Target, a type III secretion protein from Thalassomonas: MNTMSGIALSAGTAASEREISPQAVQKSLAETGLLAVAHGEIEQAQIIFNYLLNVRPGAFITDLGFALIALANRQYATATTLLQRHSQSEQDKDLAHAFLALVCYLNNEMAQGLVYSRQAQAGNSPEAAQLARELAAEIKSSGENQHGY

Starting binder, a 76-residue minibinder: NSVDEFSDEDLLEIRVLQRALMRRFERNPAARPLAILARLLGGAIFDGDDDDDDDEDDDADFSELIRSLIDILRER

Predicted complex (target, then binder):
Amino acid sequence: MNTMSGIALSAGTAASEREISPQAVQKSLAETGLLAVAHGEIEQAQIIFNYLLNVRPGAFITDLGFALIALANRQYATATTLLQRHSQSEQDKDLAHAFLALVCYLNNEMAQGLVYSRQAQAGNSPEAAQLARELAAEIKSSGENQHGY
Amino acid sequence: NSVDEFSDEDLLEIRVLQRALMRRFERNPAARPLAILARLLGGAIFDGDDDDDDDEDDDADFSELIRSLIDILRER
């Protein structure tokens, strides 16, 4: 029964109507791709975002998916390049800055990470601002416990 | 109507892939915070506007979401 939350997430991704819009299919696939990264299924995430690349070249969701895959492979310069494509986009810049802060944190560039975090917090996306605040907290706490693991 | 669409052949392959992955993810529900994050990002990126007020909770625990993501990306 706990899969009902997963089913509700899947229902949100697959749309429950008989005629599923192209946008709903693409959203569902993107959410599956993000979840695949979260489960460490990087090869499958690559396949998913290759499909999205074909129908949404240059879109933020496509570049974000490949950036997260790059982060899982410790390719920090690649992730940065992908996200920076959107740093001037009024629609996507706040999330791009939040994820650039994550890239900096994982790459141990704490000062630059705080700069990106402040940019995301100053923007108009509540989700980006909340993610950025938590990243700033992680950056600050890592400075206290350098050898924590 | 101006958005490119998957072909019927690709849709079949996509559905097979999604079904297989979701069965695998059901076996490991410990990534629930990351599933919540994926849904939030999908909504924010695809919808972009006025559906912010229909959450399960009134505030997602973003500290848990971020720590889970960091843990996965670092391989723990």

The site is a broad, mostly helical surface. The binder's opening loop and first helix lie along target residues including Leu29, Thr32, His39 and Tyr51. Its second helix runs past target Ala38, Leu34 and Ile61, and its third meets target Leu131, Tyr105 and Leu106. All structures here are models, and every effect on binding is a prediction drawn from them. Each design is built on and compared with the template, meaning the best design so far, which is initially the starting binder.

## Design 1: A38L

The short version for A38L: likely worse binding, as modeled. Binder Ala38, in the second helix, only grazes target Glu31, Leu34 and Leu35. Leucine packs against target Leu34, but binder Leu41 loses its hold on that same residue. The larger side chain seems to displace an existing contact, and it is not kept.

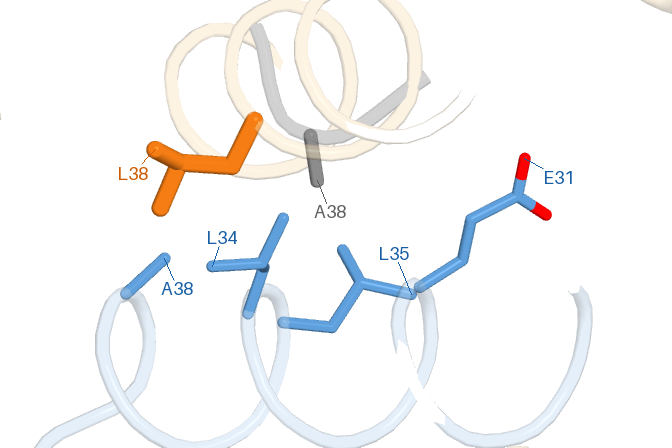
A38L near target Glu31, Leu34, Leu35 and Ala38, with the old side chain in gray, the new one in orange and target residues in blue. Each close-up shows one of several predicted models, with close polar atoms joined by dashes; only those that persist from model to model count as bonds in the text.

## Design 2: I72D

The modeled complex suggests that I72D loosens binding relative to the template. Binder Ile72, in the third helix, rests on target Ala38, which aspartate scarcely reaches. A short, charged side chain is probably a poor cover for that nonpolar spot. Isoleucine stays.

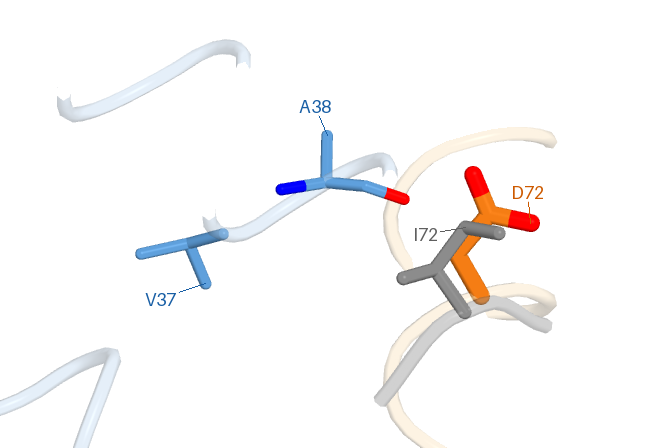
I72D beside target Val37 and Ala38.

## Design 3: Q18S + F25Y + E26R

In silico, the affinity of Q18S + F25Y + E26R falls far below the template's. In the template's first helix, Gln18 hydrogen-bonds to target Ser28 and Thr32, Phe25 packs against target Leu35, Ala36 and His39, and Glu26 has no steady partner. The variant cannot be placed on the target with confidence, so its contacts are unknown and no single replacement can be blamed. All are dropped.

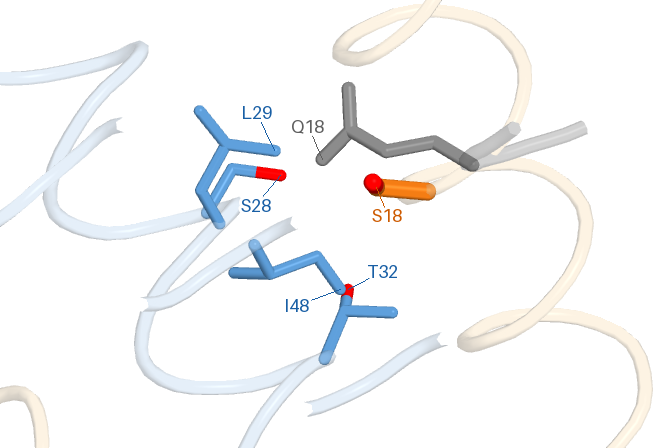
Q18S with target Ser28, Leu29, Thr32 and Ile48.

## Design 4: F25Y + D49G + R76Q

The F25Y + D49G + R76Q variant is predicted to associate with the target far less readily than the template. Binder Tyr25 gives up the phenylalanine's packing and just brushes target His39. Binder position 49, in the long acidic loop, has no steady contact before or after, while the terminal Gln76 gains one with target Ala72. Position 25 is the main suspect, though this design does not isolate it. The template stands.

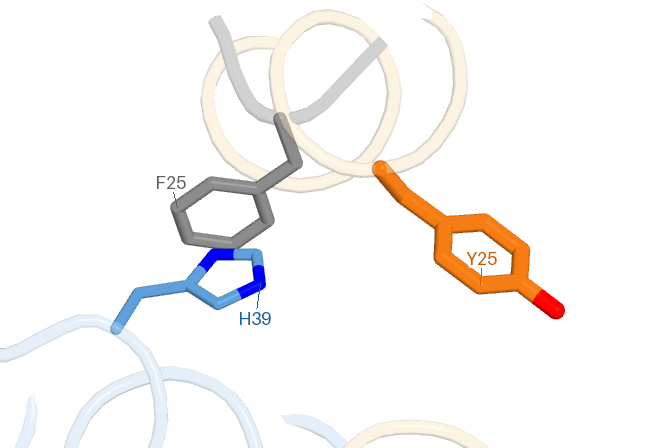
F25Y near target His39, with the old binder laid onto the new pose.

## Design 5: F6V + I45L + L69I

For F6V + I45L + L69I, the short version is a predicted loss of affinity. Binder Phe6, in the opening loop, spreads over target Val25, Gln26, Leu29, Tyr51 and Val55, whereas valine finds no steady partner. Binder Leu45 keeps the isoleucine's contacts with target Phe60, Ile61 and Leu95, and position 69 remains marginal. Losing the ring is a plausible cause, but subtler changes in fit at the other positions could also matter. None is retained.

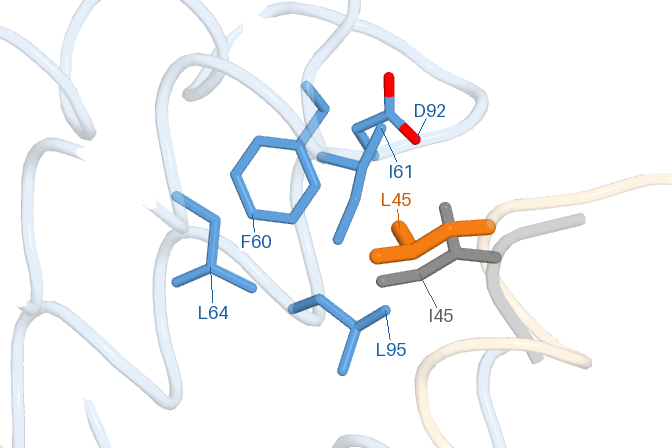
I45L among target Phe60, Ile61, Leu64, Asp92 and Leu95.

## Design 6: A44I + D51L + R76Q

Modeling suggests that A44I + D51L + R76Q tightens binding compared with the template. Binder Ala44, in the second helix, touches target Glu127, and isoleucine extends that contact to target Leu95. Binder Leu51 has no steady partner, like the aspartate before it, and Gln76 only skims target Gly40. Binder Ile70 also picks up target Leu102. Added nonpolar packing could explain the gain, though the credit belongs to the group. This design becomes the template.

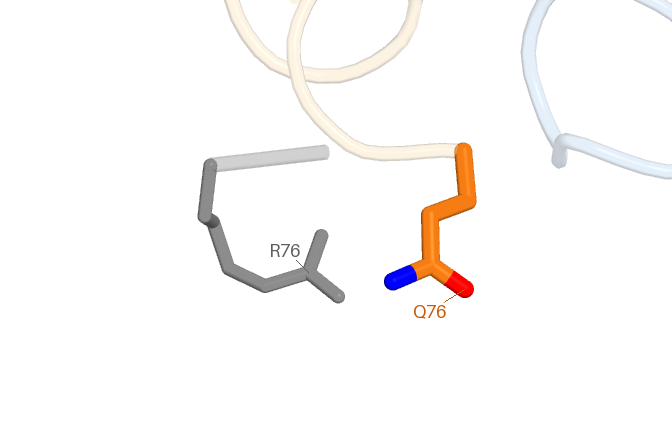
R76Q, with the old binder laid onto the new pose and no target residue close enough to draw.

## Design 7: F25Y

Computed affinity for F25Y alone declines sharply from the template's. Binder Phe25 sits against target Leu35, Ala36, His39 and Glu41, while tyrosine keeps only a faint touch on His39. The sole chemical difference is a hydroxyl, which suggests that the ring's tip has no room for an extra polar group. This replacement could account for much of the loss in Designs 3 and 4. Phenylalanine stays.

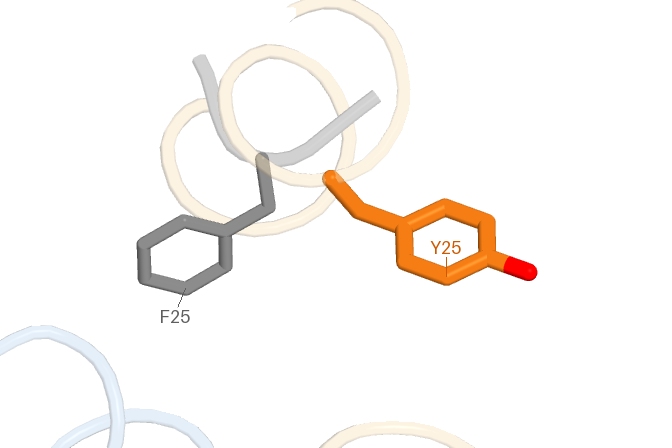
F25Y, with the old binder laid onto the new pose and no target residue near enough to show.

## Design 8: F6Y

With F6Y, the binder is expected to associate about as readily as the template. Tyrosine keeps target Tyr51 and adds Asn54, but leaves the rest of the phenylalanine's patch. Binder Asp4, Glu5 and Asp10 lose their contacts, while binder Leu11, Arg15 and Leu17 gain new ones. This end of the binder apparently has an alternative fit of similar quality. The template is unchanged.

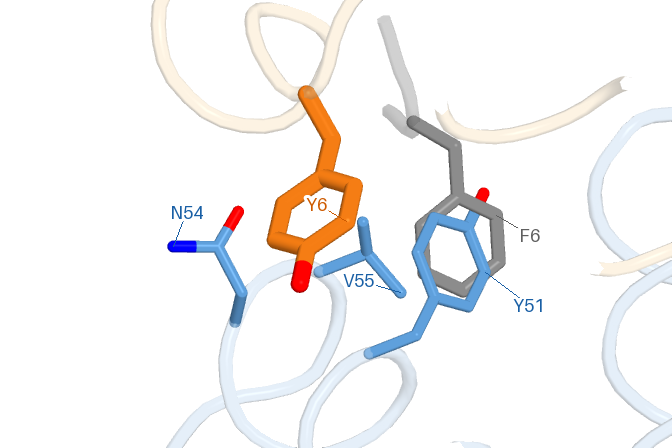
F6Y near target Tyr51, Asn54 and Val55, with the old binder laid onto the new pose.

## Design 9: L21D

In short, L21D is predicted to bind far worse than the template. Binder Leu21 packs against target Thr32 and Gln44, midway between binder Gln18 and Phe25 on the first helix. Aspartate makes no steady contact. Although these target partners are polar, they seem to need a nonpolar neighbor, and a carboxylate would be costly to shield from water here. Leucine is retained.

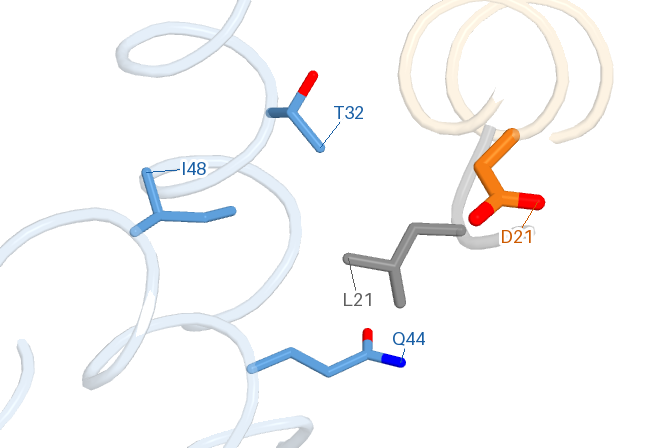
L21D with target Thr32, Gln44 and Ile48.

## Design 10: V3E

The modeled complex indicates that V3E leaves binding about where the template has it. Binder Val3 is only in glancing contact with target Asn54 and Val55, and glutamate has no steady partner. The opening loop trades contacts much as it does with F6Y, again suggesting an adaptable edge. The replacement is not carried forward.

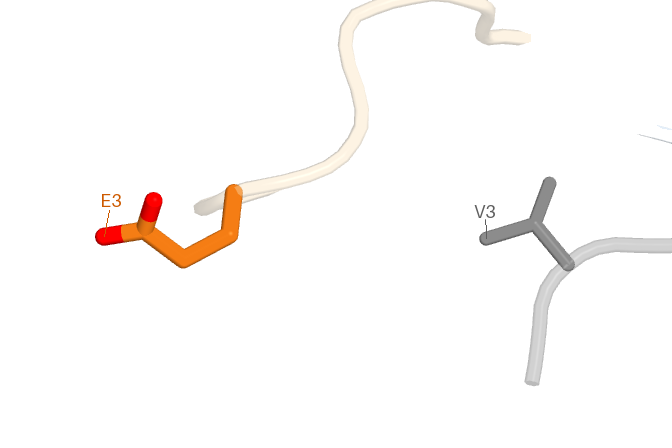
V3E, with the old binder laid onto the new pose and no target residue within drawing range.

## Design 11: F6W + I66N + R74F

In silico, affinity drops steeply from the template to F6W + I66N + R74F. Binder Trp6 packs on target Tyr51 and Asn54, much like the tolerated tyrosine, and hydrogen-bonds to Asn54. In the third helix, Asn66 gains a hydrogen bond to the backbone of target Leu131 but loses the isoleucine's packing on Leu135. Binder Phe74 keeps target Leu106 while losing Tyr105 and a backbone hydrogen bond to target Arg74. Poorer packing along this helix may be responsible, although the effects cannot be separated. All are discarded.

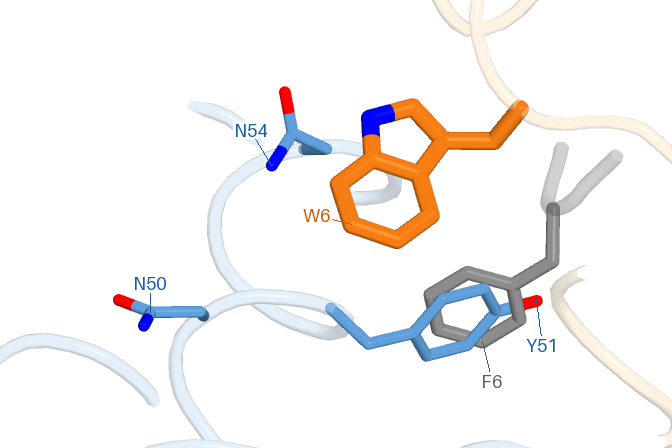
F6W near target Asn50, Tyr51 and Asn54, with the old binder laid onto the new pose.

## Design 12: A35Y

The A35Y variant is predicted to engage the target about as readily as the template. Binder Ala35, in the second helix, lightly touches target Leu35, and tyrosine packs against it more fully. There is evidently room for a ring, but the contacts do not explain why it brings no gain. Alanine stays.

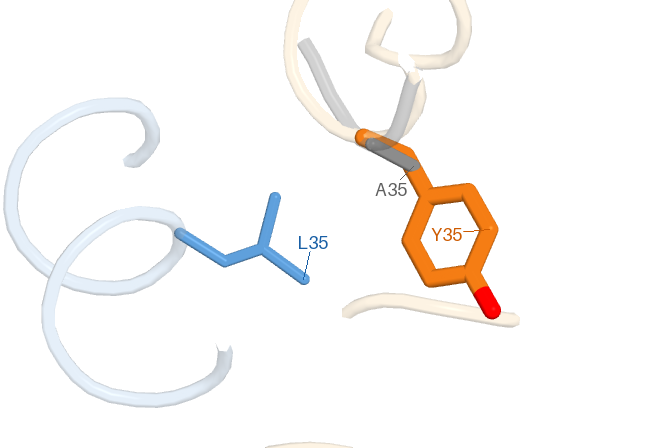
A35Y beside target Leu35.

## Design 13: L34Y

The short version for L34Y: binding is expected to be worse than the template's. At binder position 34, early in the second helix, both leucine and tyrosine pack on target Ala38, so the contacts offer no explanation. A rigid ring with a polar tip may simply fit less well. Leucine is kept.

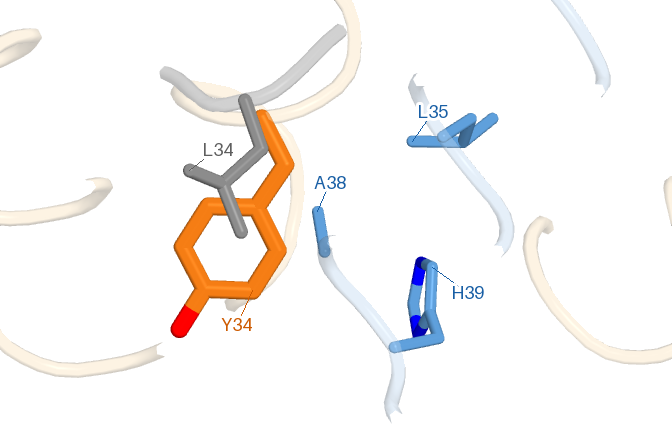
L34Y near target Leu35, Ala38 and His39.

## Design 14: G42L

The model suggests that G42L strengthens binding over the template. Binder Gly42, in the second helix, has no side chain and barely meets target Lys27 and Glu31. Leucine packs against both and also reaches target Ala30, Leu34 and Ile61. Some contacts shift in exchange: binder Leu41 releases target Leu34, and binder Phe46 releases target Ala30. Leucine probably fills a vacant hollow, and may also steady the helix better than glycine does. This design is the new template.

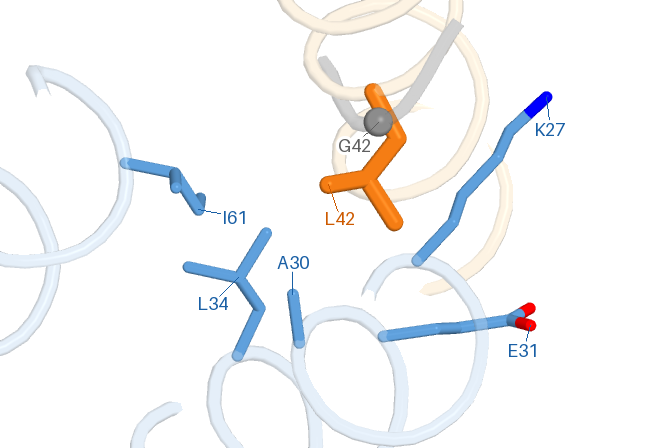
G42L among target Lys27, Ala30, Glu31, Leu34 and Ile61.

## Design 15: M22R

Computed affinity for M22R is on par with the template's. Binder Met22, in the first helix, lies against target Thr32 and Leu35, whereas arginine has no steady contact. That packing appears dispensable, unlike that of binder Leu21 next door. The template keeps methionine.

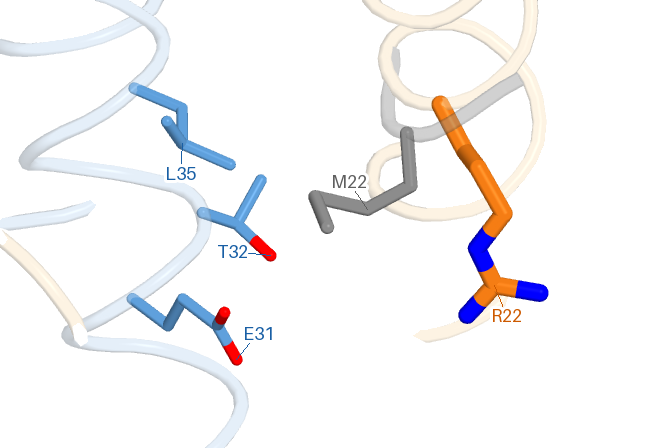
M22R near target Glu31, Thr32 and Leu35.

## Design 16: D8P + L42G + D53E

The D8P + L42G + D53E variant is predicted to associate less readily than the template. Binder positions 8 and 53 have no steady target contact before or after. Restoring glycine at binder position 42 removes the leucine's packing, and the salt bridge from binder Arg39 to target Glu31 also disappears. This agrees with Design 14, although proline at the start of the first helix could have its own effect. The template stands.

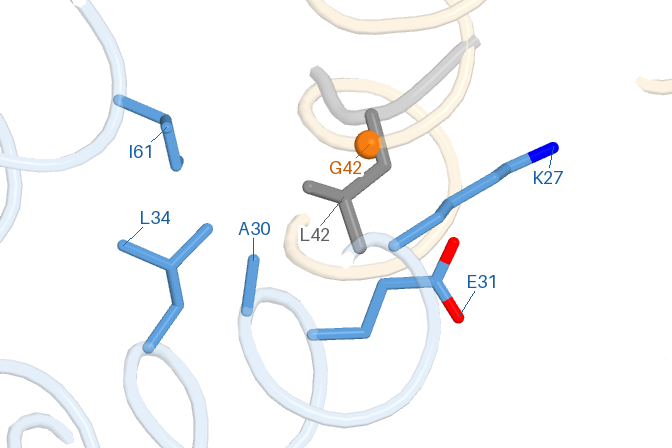
L42G with target Lys27, Ala30, Glu31, Leu34 and Ile61.

## Design 17: Q18S

For Q18S alone, the prediction is far worse binding than the template's. Binder Gln18 hydrogen-bonds to target Thr32 and to both the side chain and backbone of Ser28, while packing on Leu29 and Thr32. Serine retains only the packing on Thr32. Being polar is apparently not enough, since serine lacks the reach of glutamine's amide. Design 3 therefore contains two replacements that each fare badly alone. Glutamine stays.

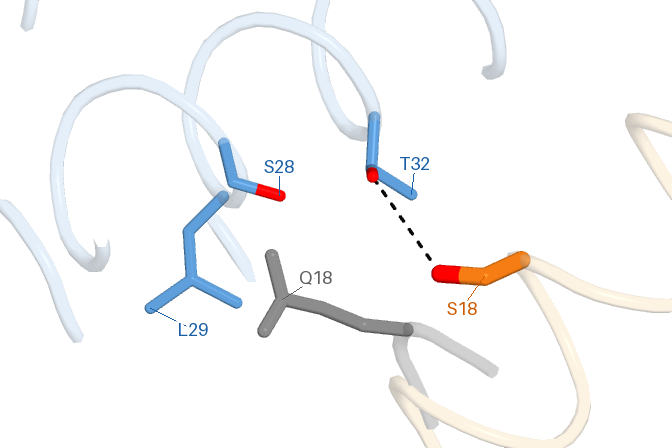
Q18S beside target Ser28, Leu29 and Thr32.

## Design 18: R15V + Q18A + M22R

The modeled complex suggests that R15V + Q18A + M22R loosens binding relative to the template. Binder Ala18, like serine, keeps only the packing on target Thr32. Binder Val15 grazes target Leu29, where arginine had no steady partner. This time binder Arg22 forms a salt bridge with target Glu31 and packs on Thr32. The missing hydrogen bonds probably drive the loss. It is milder than with Q18S, perhaps because of the new salt bridge or because alanine suits a helix better. None is adopted.

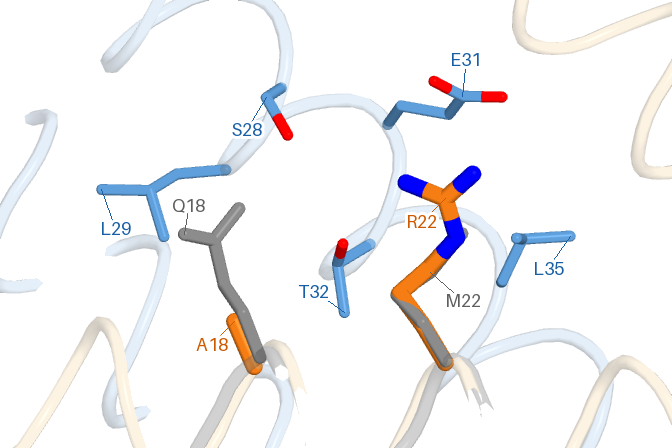
Q18A + M22R near target Ser28, Leu29, Glu31, Thr32 and Leu35.

## The resulting binder

The best design overall is Design 14, which carries G42L + A44I + D51L + R76Q. It is predicted to bind far better than the starting binder, and its interface is modeled with confidence.

Final sequence: NSVDEFSDEDLLEIRVLQRALMRRFERNPAARPLAILARLLLGIIFDGDDLDDDDEDDDADFSELIRSLIDILREQ

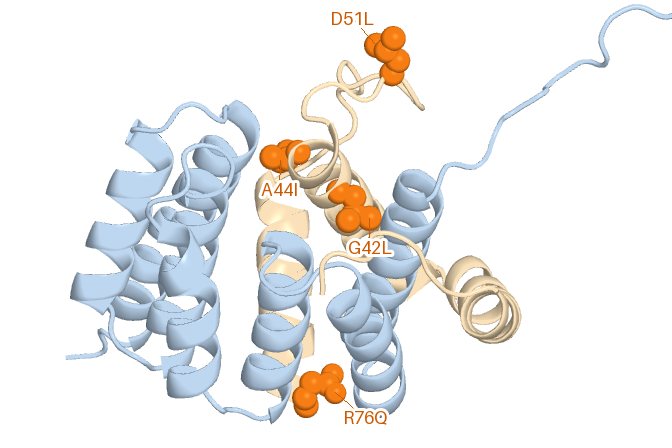
The whole final complex, with the target in pale blue, the binder in pale orange and side chains that differ from the start as orange spheres.

## What this target wants

On the binder's first helix, the predictions favor glutamine at 18 to hydrogen-bond with target Ser28 and Thr32, leucine at 21 against target Thr32 and Gln44, and phenylalanine at 25 against target Leu35, Ala36 and His39. Serine at 18, aspartate at 21 and tyrosine at 25 each cause a large predicted loss and are best avoided.

On the second helix, they favor leucine at binder position 42 to fill the space by target Ala30, Leu34 and Ile61. Isoleucine at 44, reaching target Leu95, is supported only as part of a group. Bulk is not favored everywhere: alanine beats leucine at binder position 38, leucine beats tyrosine at 34, and a ring at 35 adds nothing.

On the third helix, the predictions favor nonpolar isoleucine over aspartate at binder position 72, against target Ala38. Binder Ile66 and Arg74 are worth keeping, though they are tested only in combination. Binder positions 3 and 22 tolerate the charged residues tried, and position 6 accepts either phenylalanine or tyrosine, so these look like the places with the most freedom.